Designing a nanobody against a bacterial UPF0033 domain-containing protein

The target is a bacterial UPF0033 domain-containing protein.

Target sequence: MAEIKPDVIRDCKGMSCPLPVLHTKKAIDKMEVGQILKMETLDPASWGDLQAWVQRTGNEMVDMKREEGGVHIYYIKKLR

Starting nanobody, with residues numbered sequentially along each chain shown: QWQLVESGGGLVQAGGSLRLSCTASGFSYDLAAQGWYRQTAGNEREWVAFIDDFGFISYADSVKGRFTISRDNAKNTVYLQMNSLKPEDTAVYYCAAYGFESEDSDEVQEYWGQGTPVTVSS

In silico complex, binder last:
């Protein structure tokens, strides 16, 4: 119902593996616990990779969306 | 002066195995990830596998179950074990490394080896 409001936004639509994962980690490392990152990709591998990375690092994938034009959107909450 | 030194390429028959190595040295900061790409004539480089500095690993669908990436931190070396090789795996294989120059930089620096040719004959 309420739209998720990200604290940080990163656009990785022009990037292929492993760049979206590296940019996600870099952004999360700079954030405070509780903040939300919005990440955008076109790379098909990122759908699985970002879920696995978030789980491995103990952070939270709040939402994931597939949108028009093949854009994938991720909302990741920093927990660690 | 940084270096990425690849080795292990060569000629092998279909169904065979090869192990590629990539040793990183001379970098002035810690690398965030290393990986492997491959390229056939007339095509863009294709991502194959990567491993990050915490041990997260991912593979391209085309090699999943046949290739294994690993790292030996004592030797600063990343390996690609390639099993069940097919003629379609024929390519020049490139080691790649990625890093951020500082904690505050959001720019990824990309580093490439010279490439090691792999030929898989039928």
């Amino acid at each position: 119902m309420a739209e998720i409001k990200p604290d940080v936004i990163r656009d990785c639509k022009g990037m292929s593996c492993p760049l979206p994962v590296l940019h996600t980690k870099k952004a999360i490392d700079k954030m405070e616990v509780g903040q939300i990152l919005k990440m955008e990709t076109l790379d098909p591998a990122s759908w699985g990779d970002l879920q696995a990375w978030v789980q491995r690092t103990g952070n939270e994938m709040v939402d994931m969306k597939r949108e028009e034009g093949g854009v994938h959107i991720y909302y990741i909450k920093k927990l660690r | 002066q940084w270096q990425l030194v690849e080795s292990g390429g060569g000629l092998v028959q279909a169904g065979g195995s090869l192990r590629l190595s990539c040793t990183a040295s001379g970098f002035s900061y810690d690398l965030a990830a290393q990986g492997w790409y491959r390229q056939t004539a007339g095509n863009e480089r294709e991502w194959v596998a990567f491993i990050d500095d915490f041990g997260f690993i991912s593979y391209a669908d085309s090699v999943k179950g046949r290739f294994t990436i690993s790292r030996d931190n004592a030797k600063n070396t990343v390996y690609l074990q390639m099993n069940s090789l097919k003629p379609e795996d024929t390519a020049v294989y490139y080691c790649a490394a990625y890093g951020f120059e500082s904690e505050d930089s959001d720019e990824v620096q990309e580093y490439w080896g010279q490439g090691t040719p792999v030929t898989v004959s039928s």

The structures and outcomes here are all computed predictions, untested by experiment.

1. Which binds the target more strongly, the starting nanobody or a candidate with leucine in place of Phe54, threonine in place of Ile57 and isoleucine in place of Val108? Neither; they are predicted to be about equivalent, so the starting design is the current lead. In CDR3, Ile108 keeps valine's contacts with target Leu19 and His23 and adds Leu22. In CDR2, Leu54 loses a backbone hydrogen bond to target Arg56, while position 57 makes no lasting contact either way. The gains and losses may offset each other.

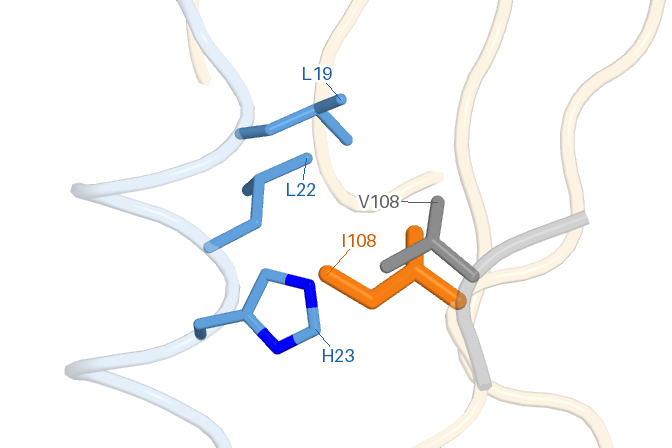
Isoleucine (orange) in place of the binder's Val108 (gray), with target Leu19, Leu22 and His23 in blue. Here and below, any dashes link polar atoms that lie close in one sampled model; the text follows the consensus of the predictions, so the two can differ.

2. Do phenylalanine in place of Tyr98 and valine in place of Glu110 bring about stronger binding than the current lead's? No; predicted binding roughly matches, and the lead stays. Both edits lie in CDR3. Phe98 covers target Pro18, Leu19 and Leu22 as tyrosine does, suggesting that this nonpolar patch has no need of the hydroxyl. Position 110 gives up only a glancing contact with target Leu19.

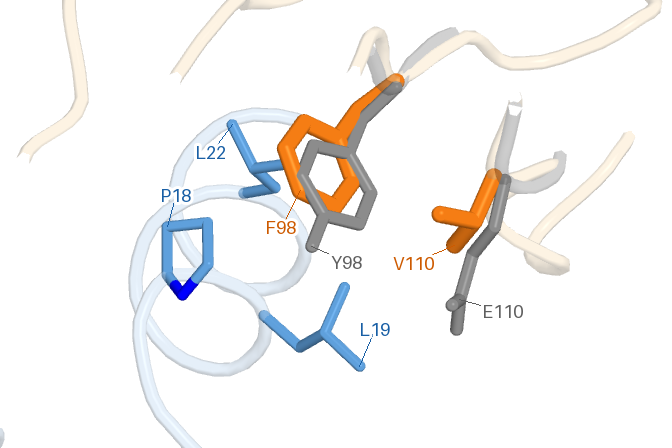
Phenylalanine in place of Tyr98 and valine in place of Glu110, with target Pro18, Leu19 and Leu22.

3. What is the expected outcome of glutamate in place of Gly55? Probably unchanged binding, and the edit is not kept. Glycine at this CDR2 position only grazes target Arg56, whereas Glu55 makes a backbone hydrogen bond to it, though no salt bridge. Elsewhere, binder Asp104 loses its backbone hydrogen bond to target Lys30, which may cancel any benefit.

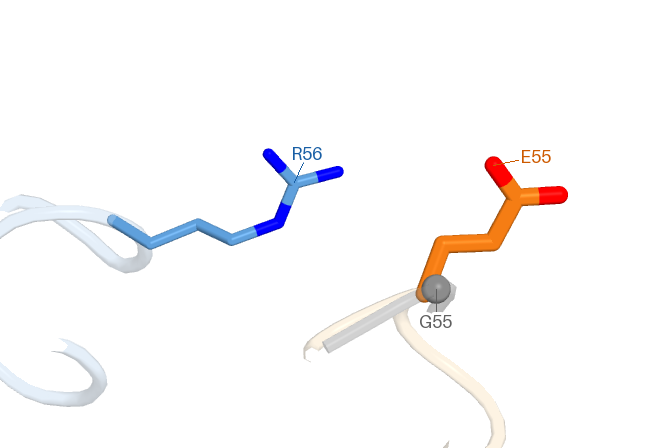
Glutamate in place of Gly55, with target Arg56.

4. How would phenylalanine in place of Tyr98, tryptophan in place of Phe100 and isoleucine in place of Val108 change the interaction? The prediction is that they likely wouldn't, so the current lead stays. In CDR3, Phe98 keeps tyrosine's contacts, and the larger Trp100 adds target His23 to Leu22 and Lys26. Ile108 trades target His23 for Leu22, so the loop covers much the same stretch of helix.

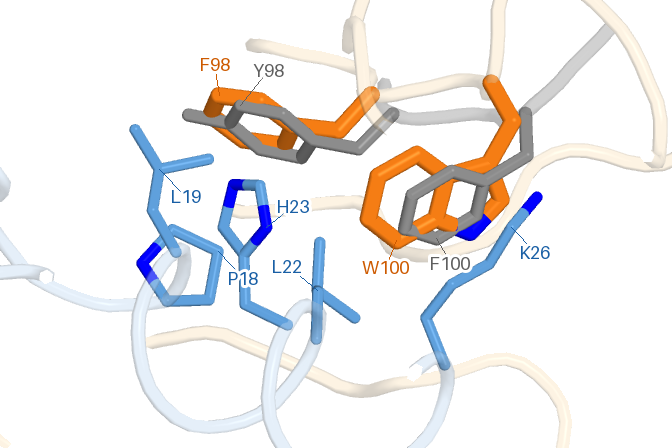
Phenylalanine in place of Tyr98 and tryptophan in place of Phe100, with target Pro18, Leu19, Leu22, His23 and Lys26.

5. Which binds more strongly, the current lead or a candidate with tryptophan in place of Asp53? The lead is predicted to, and it stays. Asp53 in CDR2 sits just within reach of target Lys25. The candidate cannot be placed reliably on the target, so there are no new contacts to explain the loss. A bulky ring may simply suit the lysine's surroundings less well than a small acid.

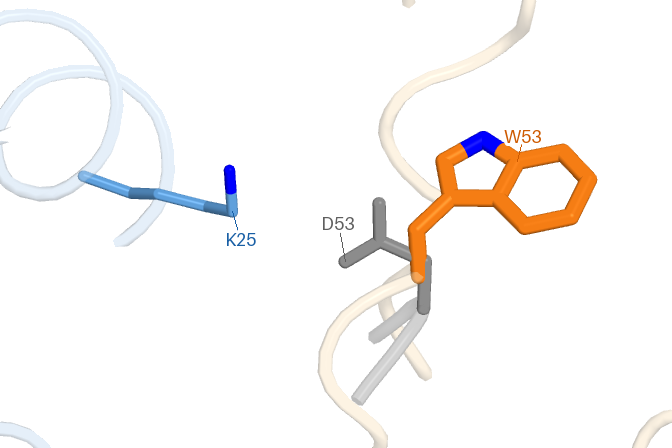
Tryptophan in place of Asp53, with target Lys25.

6. Do tryptophan in place of Tyr98 and tyrosine in place of Phe100 strengthen binding? No; modelled binding is about that of the current lead, and neither edit is kept. Tyr100 retains target Leu22 and Lys26 and adds a hydrogen bond to the Leu22 backbone. Trp98 still meets target Pro18 and Leu22 but loses Leu19, so its larger ring brings no wider coverage.

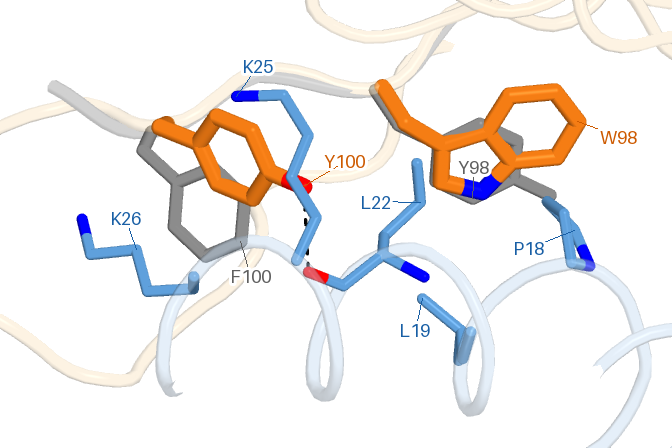
Tryptophan in place of Tyr98 and tyrosine in place of Phe100, with target Pro18, Leu19, Leu22, Lys25 and Lys26.

7. What is the expected outcome of tyrosine in place of Phe50, leucine in place of Gly55 and alanine in place of Tyr98? Probably diminished binding, so the current lead stays. In the lead, Phe50 of CDR2 rests against target Cys17, Pro18 and Val21, Tyr98 covers target Pro18, Leu19 and Leu22, and Gly55 skims target Arg56. The candidate yields no dependable bound structure. Removing the ring at position 98 plausibly costs nonpolar contact, but the edits cannot be judged separately.

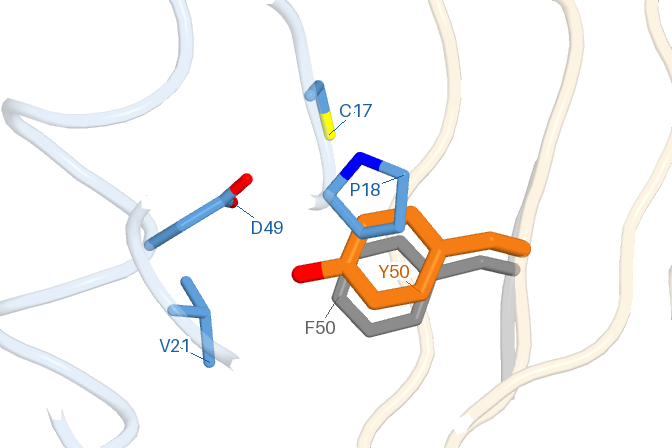
Tyrosine in place of Phe50, with target Cys17, Pro18, Val21 and Asp49.

8. How would methionine in place of Phe56 change the interaction? It is expected to make little difference, and the edit is dropped. Phe56 in CDR2 lies along a target helix, against Asp49, Ala52, Trp53 and Arg56. Met56 exchanges Arg56 for target Val21 and keeps the rest, so a flexible nonpolar chain seems able to stand in for the ring.

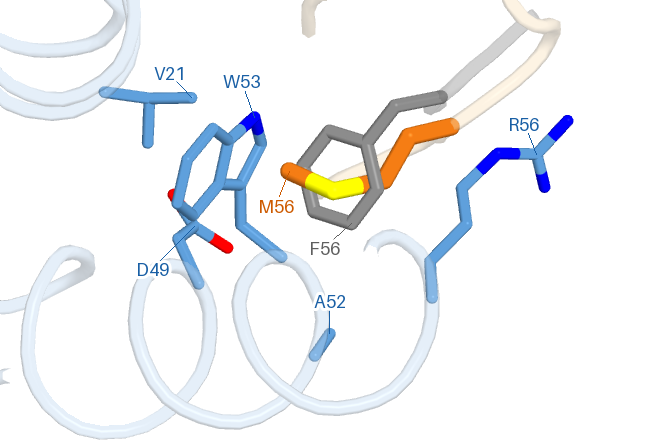
Methionine in place of Phe56, with target Val21, Asp49, Ala52, Trp53 and Arg56.

9. Which binds more strongly, the current lead or a candidate with tryptophan in place of Phe56 and serine in place of Asp104? The lead has the stronger predicted binding and remains. Trp56 reaches target Val21 but loses Ala52 and Trp53, while Ser104 in CDR3 preserves the backbone hydrogen bond to target Lys30. A poor fit of the bulkier ring is the likelier cause, although neither edit is tried alone.

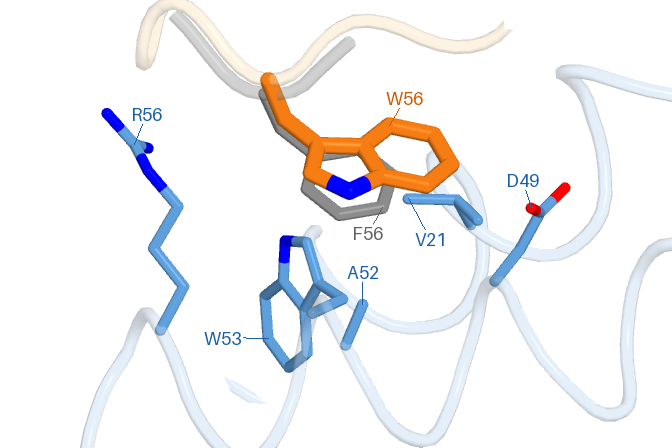
Tryptophan in place of Phe56, with target Val21, Asp49, Ala52, Trp53 and Arg56.

10. Do leucine in place of Phe50, phenylalanine in place of Tyr98 and aspartate in place of Glu103 bring about stronger binding? No, predicted binding weakens, and the current lead stays. Leu50 loses target Cys17 and Val21, Phe98 loses target Pro18, and the binder's framework Tyr37 no longer hydrogen-bonds to the Cys17 backbone. Asp103 keeps the backbone hydrogen bond to target Lys26. Since earlier candidates tolerate Phe98, the smaller side chain at position 50 is a reasonable suspect.

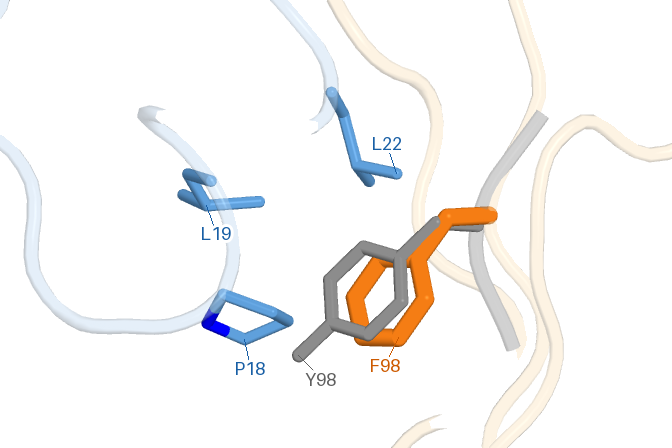
Phenylalanine in place of Tyr98, with target Pro18, Leu19 and Leu22.

11. What is the expected outcome of phenylalanine in place of Tyr98, tyrosine in place of Glu103 and glutamate in place of Asp104? Probably improved binding, and this candidate becomes the current lead with all three CDR3 edits. Tyr103 keeps the backbone hydrogen bond to target Lys26, adds another to Lys30 and lies against that lysine, whose long carbon chain can suit an aromatic ring. Phe98 and Glu104 repeat their predecessors' contacts. This points to Tyr103, though no candidate isolates it.

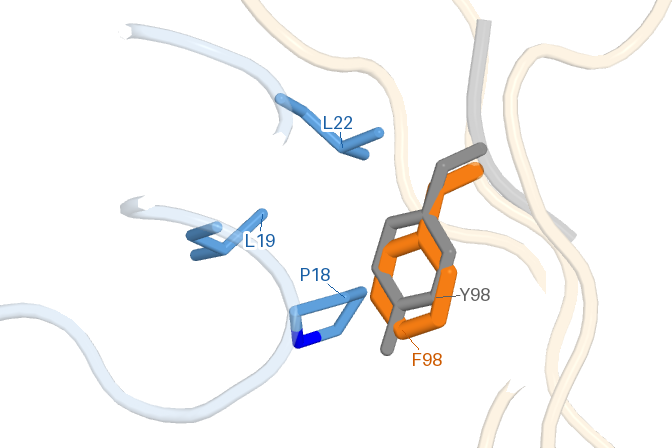
Phenylalanine in place of Tyr98, with target Pro18, Leu19 and Leu22.

12. How would asparagine in place of Phe98, glutamate in place of Ser105 and histidine in place of Asp106 change the interaction? They are predicted to weaken it greatly, and none is kept. The small, polar Asn98 retains target Leu22 but loses Pro18 and Leu19. His106 forfeits aspartate's salt bridge to target Lys30 and only brushes His23. Glu105 swaps a backbone hydrogen bond to target Lys26 for a salt bridge to Arg10, apparently too little to make up for these CDR3 losses.

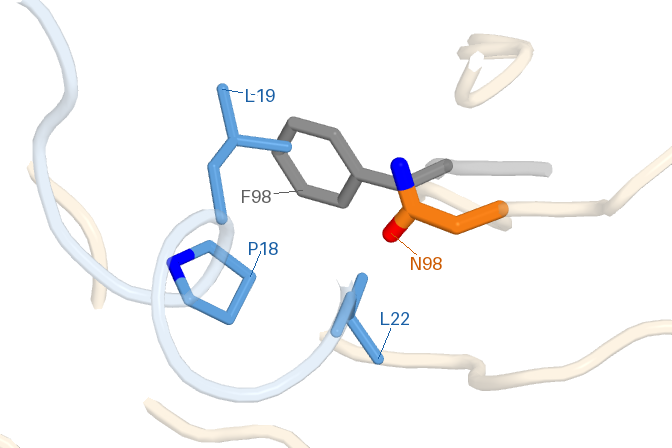
Asparagine in place of Phe98, with target Pro18, Leu19 and Leu22.

13. Which binds more strongly, the current lead or a candidate with aspartate in place of Phe54 and leucine in place of Val108? The candidate appears stronger in the prediction and takes over as lead. Where Phe54 leans against target Lys25, Asp54 forms a salt bridge with it, while keeping the backbone hydrogen bond to target Arg56. Binder Asp52 and Asp53 now pair with that lysine too. Leu108 keeps target Leu19 and exchanges His23 for Leu22. Both the acidic cluster and leucine's nonpolar fit may contribute.

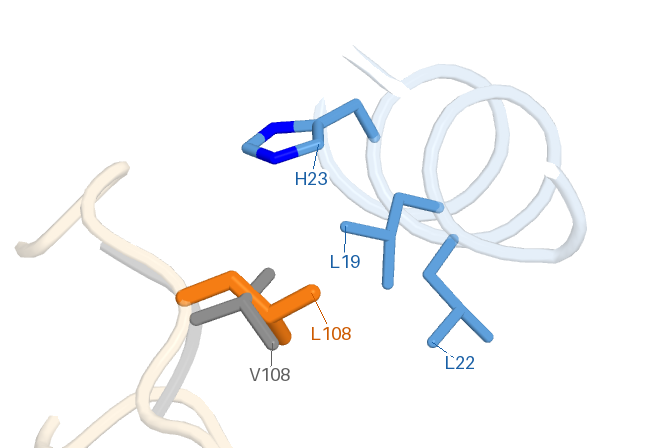
Leucine in place of Val108, with target Leu19, Leu22 and His23.

14. Does aspartate in place of Ala32 bring about stronger binding than the current lead's? Yes, stronger binding is predicted, and the edit is carried forward. This CDR1 position hardly reaches target Leu22 before or after, so its own contacts do not explain the gain. The effect may be indirect, since the binder's framework Trp47 picks up target Pro18 and Ala45, and binder Phe50 picks up target Leu22.

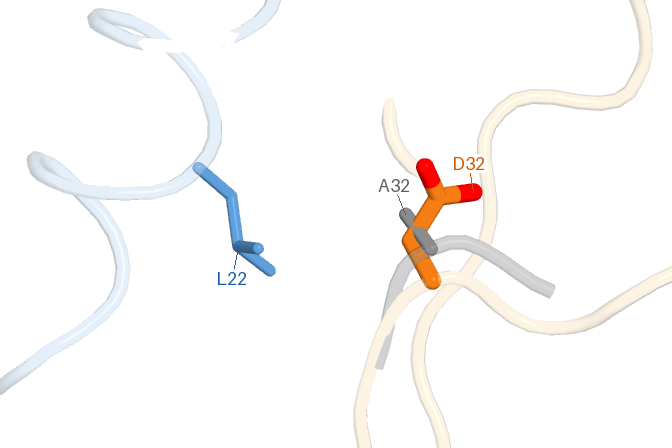
Aspartate in place of Ala32, with target Leu22.

15. What is the expected outcome of isoleucine in place of Asp32 and aspartate in place of Leu108? Probably much diminished binding, so the current lead stays. Ile32 gains a firmer contact with target Leu22 but removes the aspartate just found favorable. Asp108 hydrogen-bonds to target His23 while losing Leu19 and Leu22. A charge beside those leucines is likely costly, though both edits may share the blame.

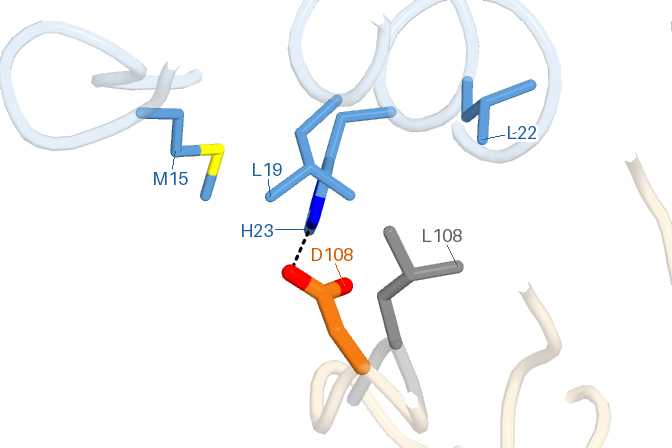
Aspartate in place of Leu108, with target Met15, Leu19, Leu22 and His23.

16. How would threonine in place of Asp52 change the interaction? It is predicted to weaken it, and the edit is not kept. Neutral Thr52 cannot maintain the salt bridge to target Lys25 and makes only a faint contact with target Leu22. Binder Asp54 loses its bridge to Lys25 as well, which suggests that Asp52 helps organize the acidic cluster in CDR2.

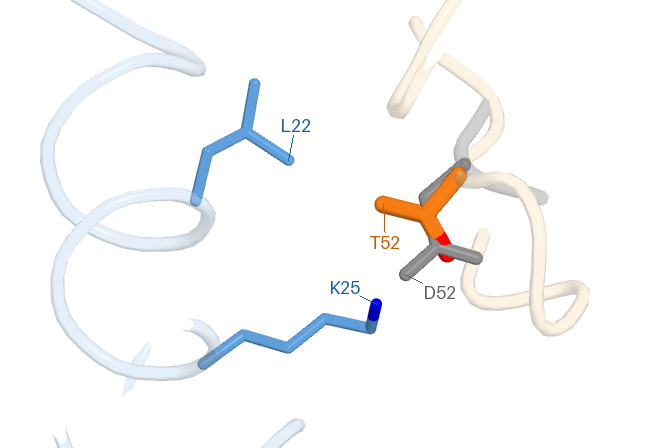
Threonine in place of Asp52, with target Leu22 and Lys25.

The best design overall is candidate 14, which has a confidently modelled interface and is predicted to bind far better than the starting nanobody. The residues that differ from the start are Asp32, Asp54, Phe98, Tyr103, Glu104 and Leu108.

Final sequence: QWQLVESGGGLVQAGGSLRLSCTASGFSYDLDAQGWYRQTAGNEREWVAFIDDDGFISYADSVKGRFTISRDNAKNTVYLQMNSLKPEDTAVYYCAAFGFESYESDELQEYWGQGTPVTVSS

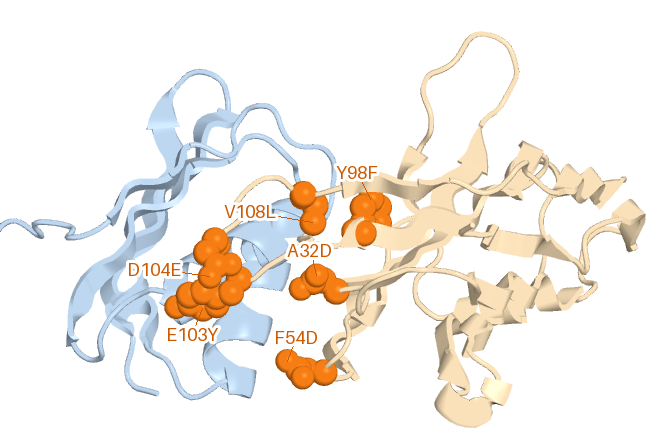
The whole final complex, with the target in pale blue, the binder in pale orange and the side chains that differ from the start as orange spheres.

The predictions favor a binder that covers target Pro18, Leu19 and Leu22 with nonpolar side chains. That means phenylalanine at binder position 50, aromatic rings at 98 and 100, and an aliphatic residue such as leucine at 108. Phenylalanine or methionine at binder position 56 suits the target helix bearing Ala52 and Trp53. The binder's framework supports this core through Tyr37 and Trp47, both of which meet target Cys17.

Around the core, the predictions favor partners for the target's lysines. Aspartates at binder positions 52, 53 and 54 gather around target Lys25, and binder Asp106 pairs with target Lys30. Binder residues 102 to 105 make backbone hydrogen bonds with target Lys26 and Lys30, and tyrosine at 103 also rests against Lys30. Aspartate is preferred to alanine at binder position 32, for reasons that remain unclear.

The predictions argue against tryptophan at binder position 53 and threonine at 52, each unfavorable on its own. Less certainly, because these edits come in combinations, they also argue against a small or polar non-aromatic residue at 98, an acid at 108, leucine or tyrosine at 50, tryptophan at 56, and loss of the acid at 106.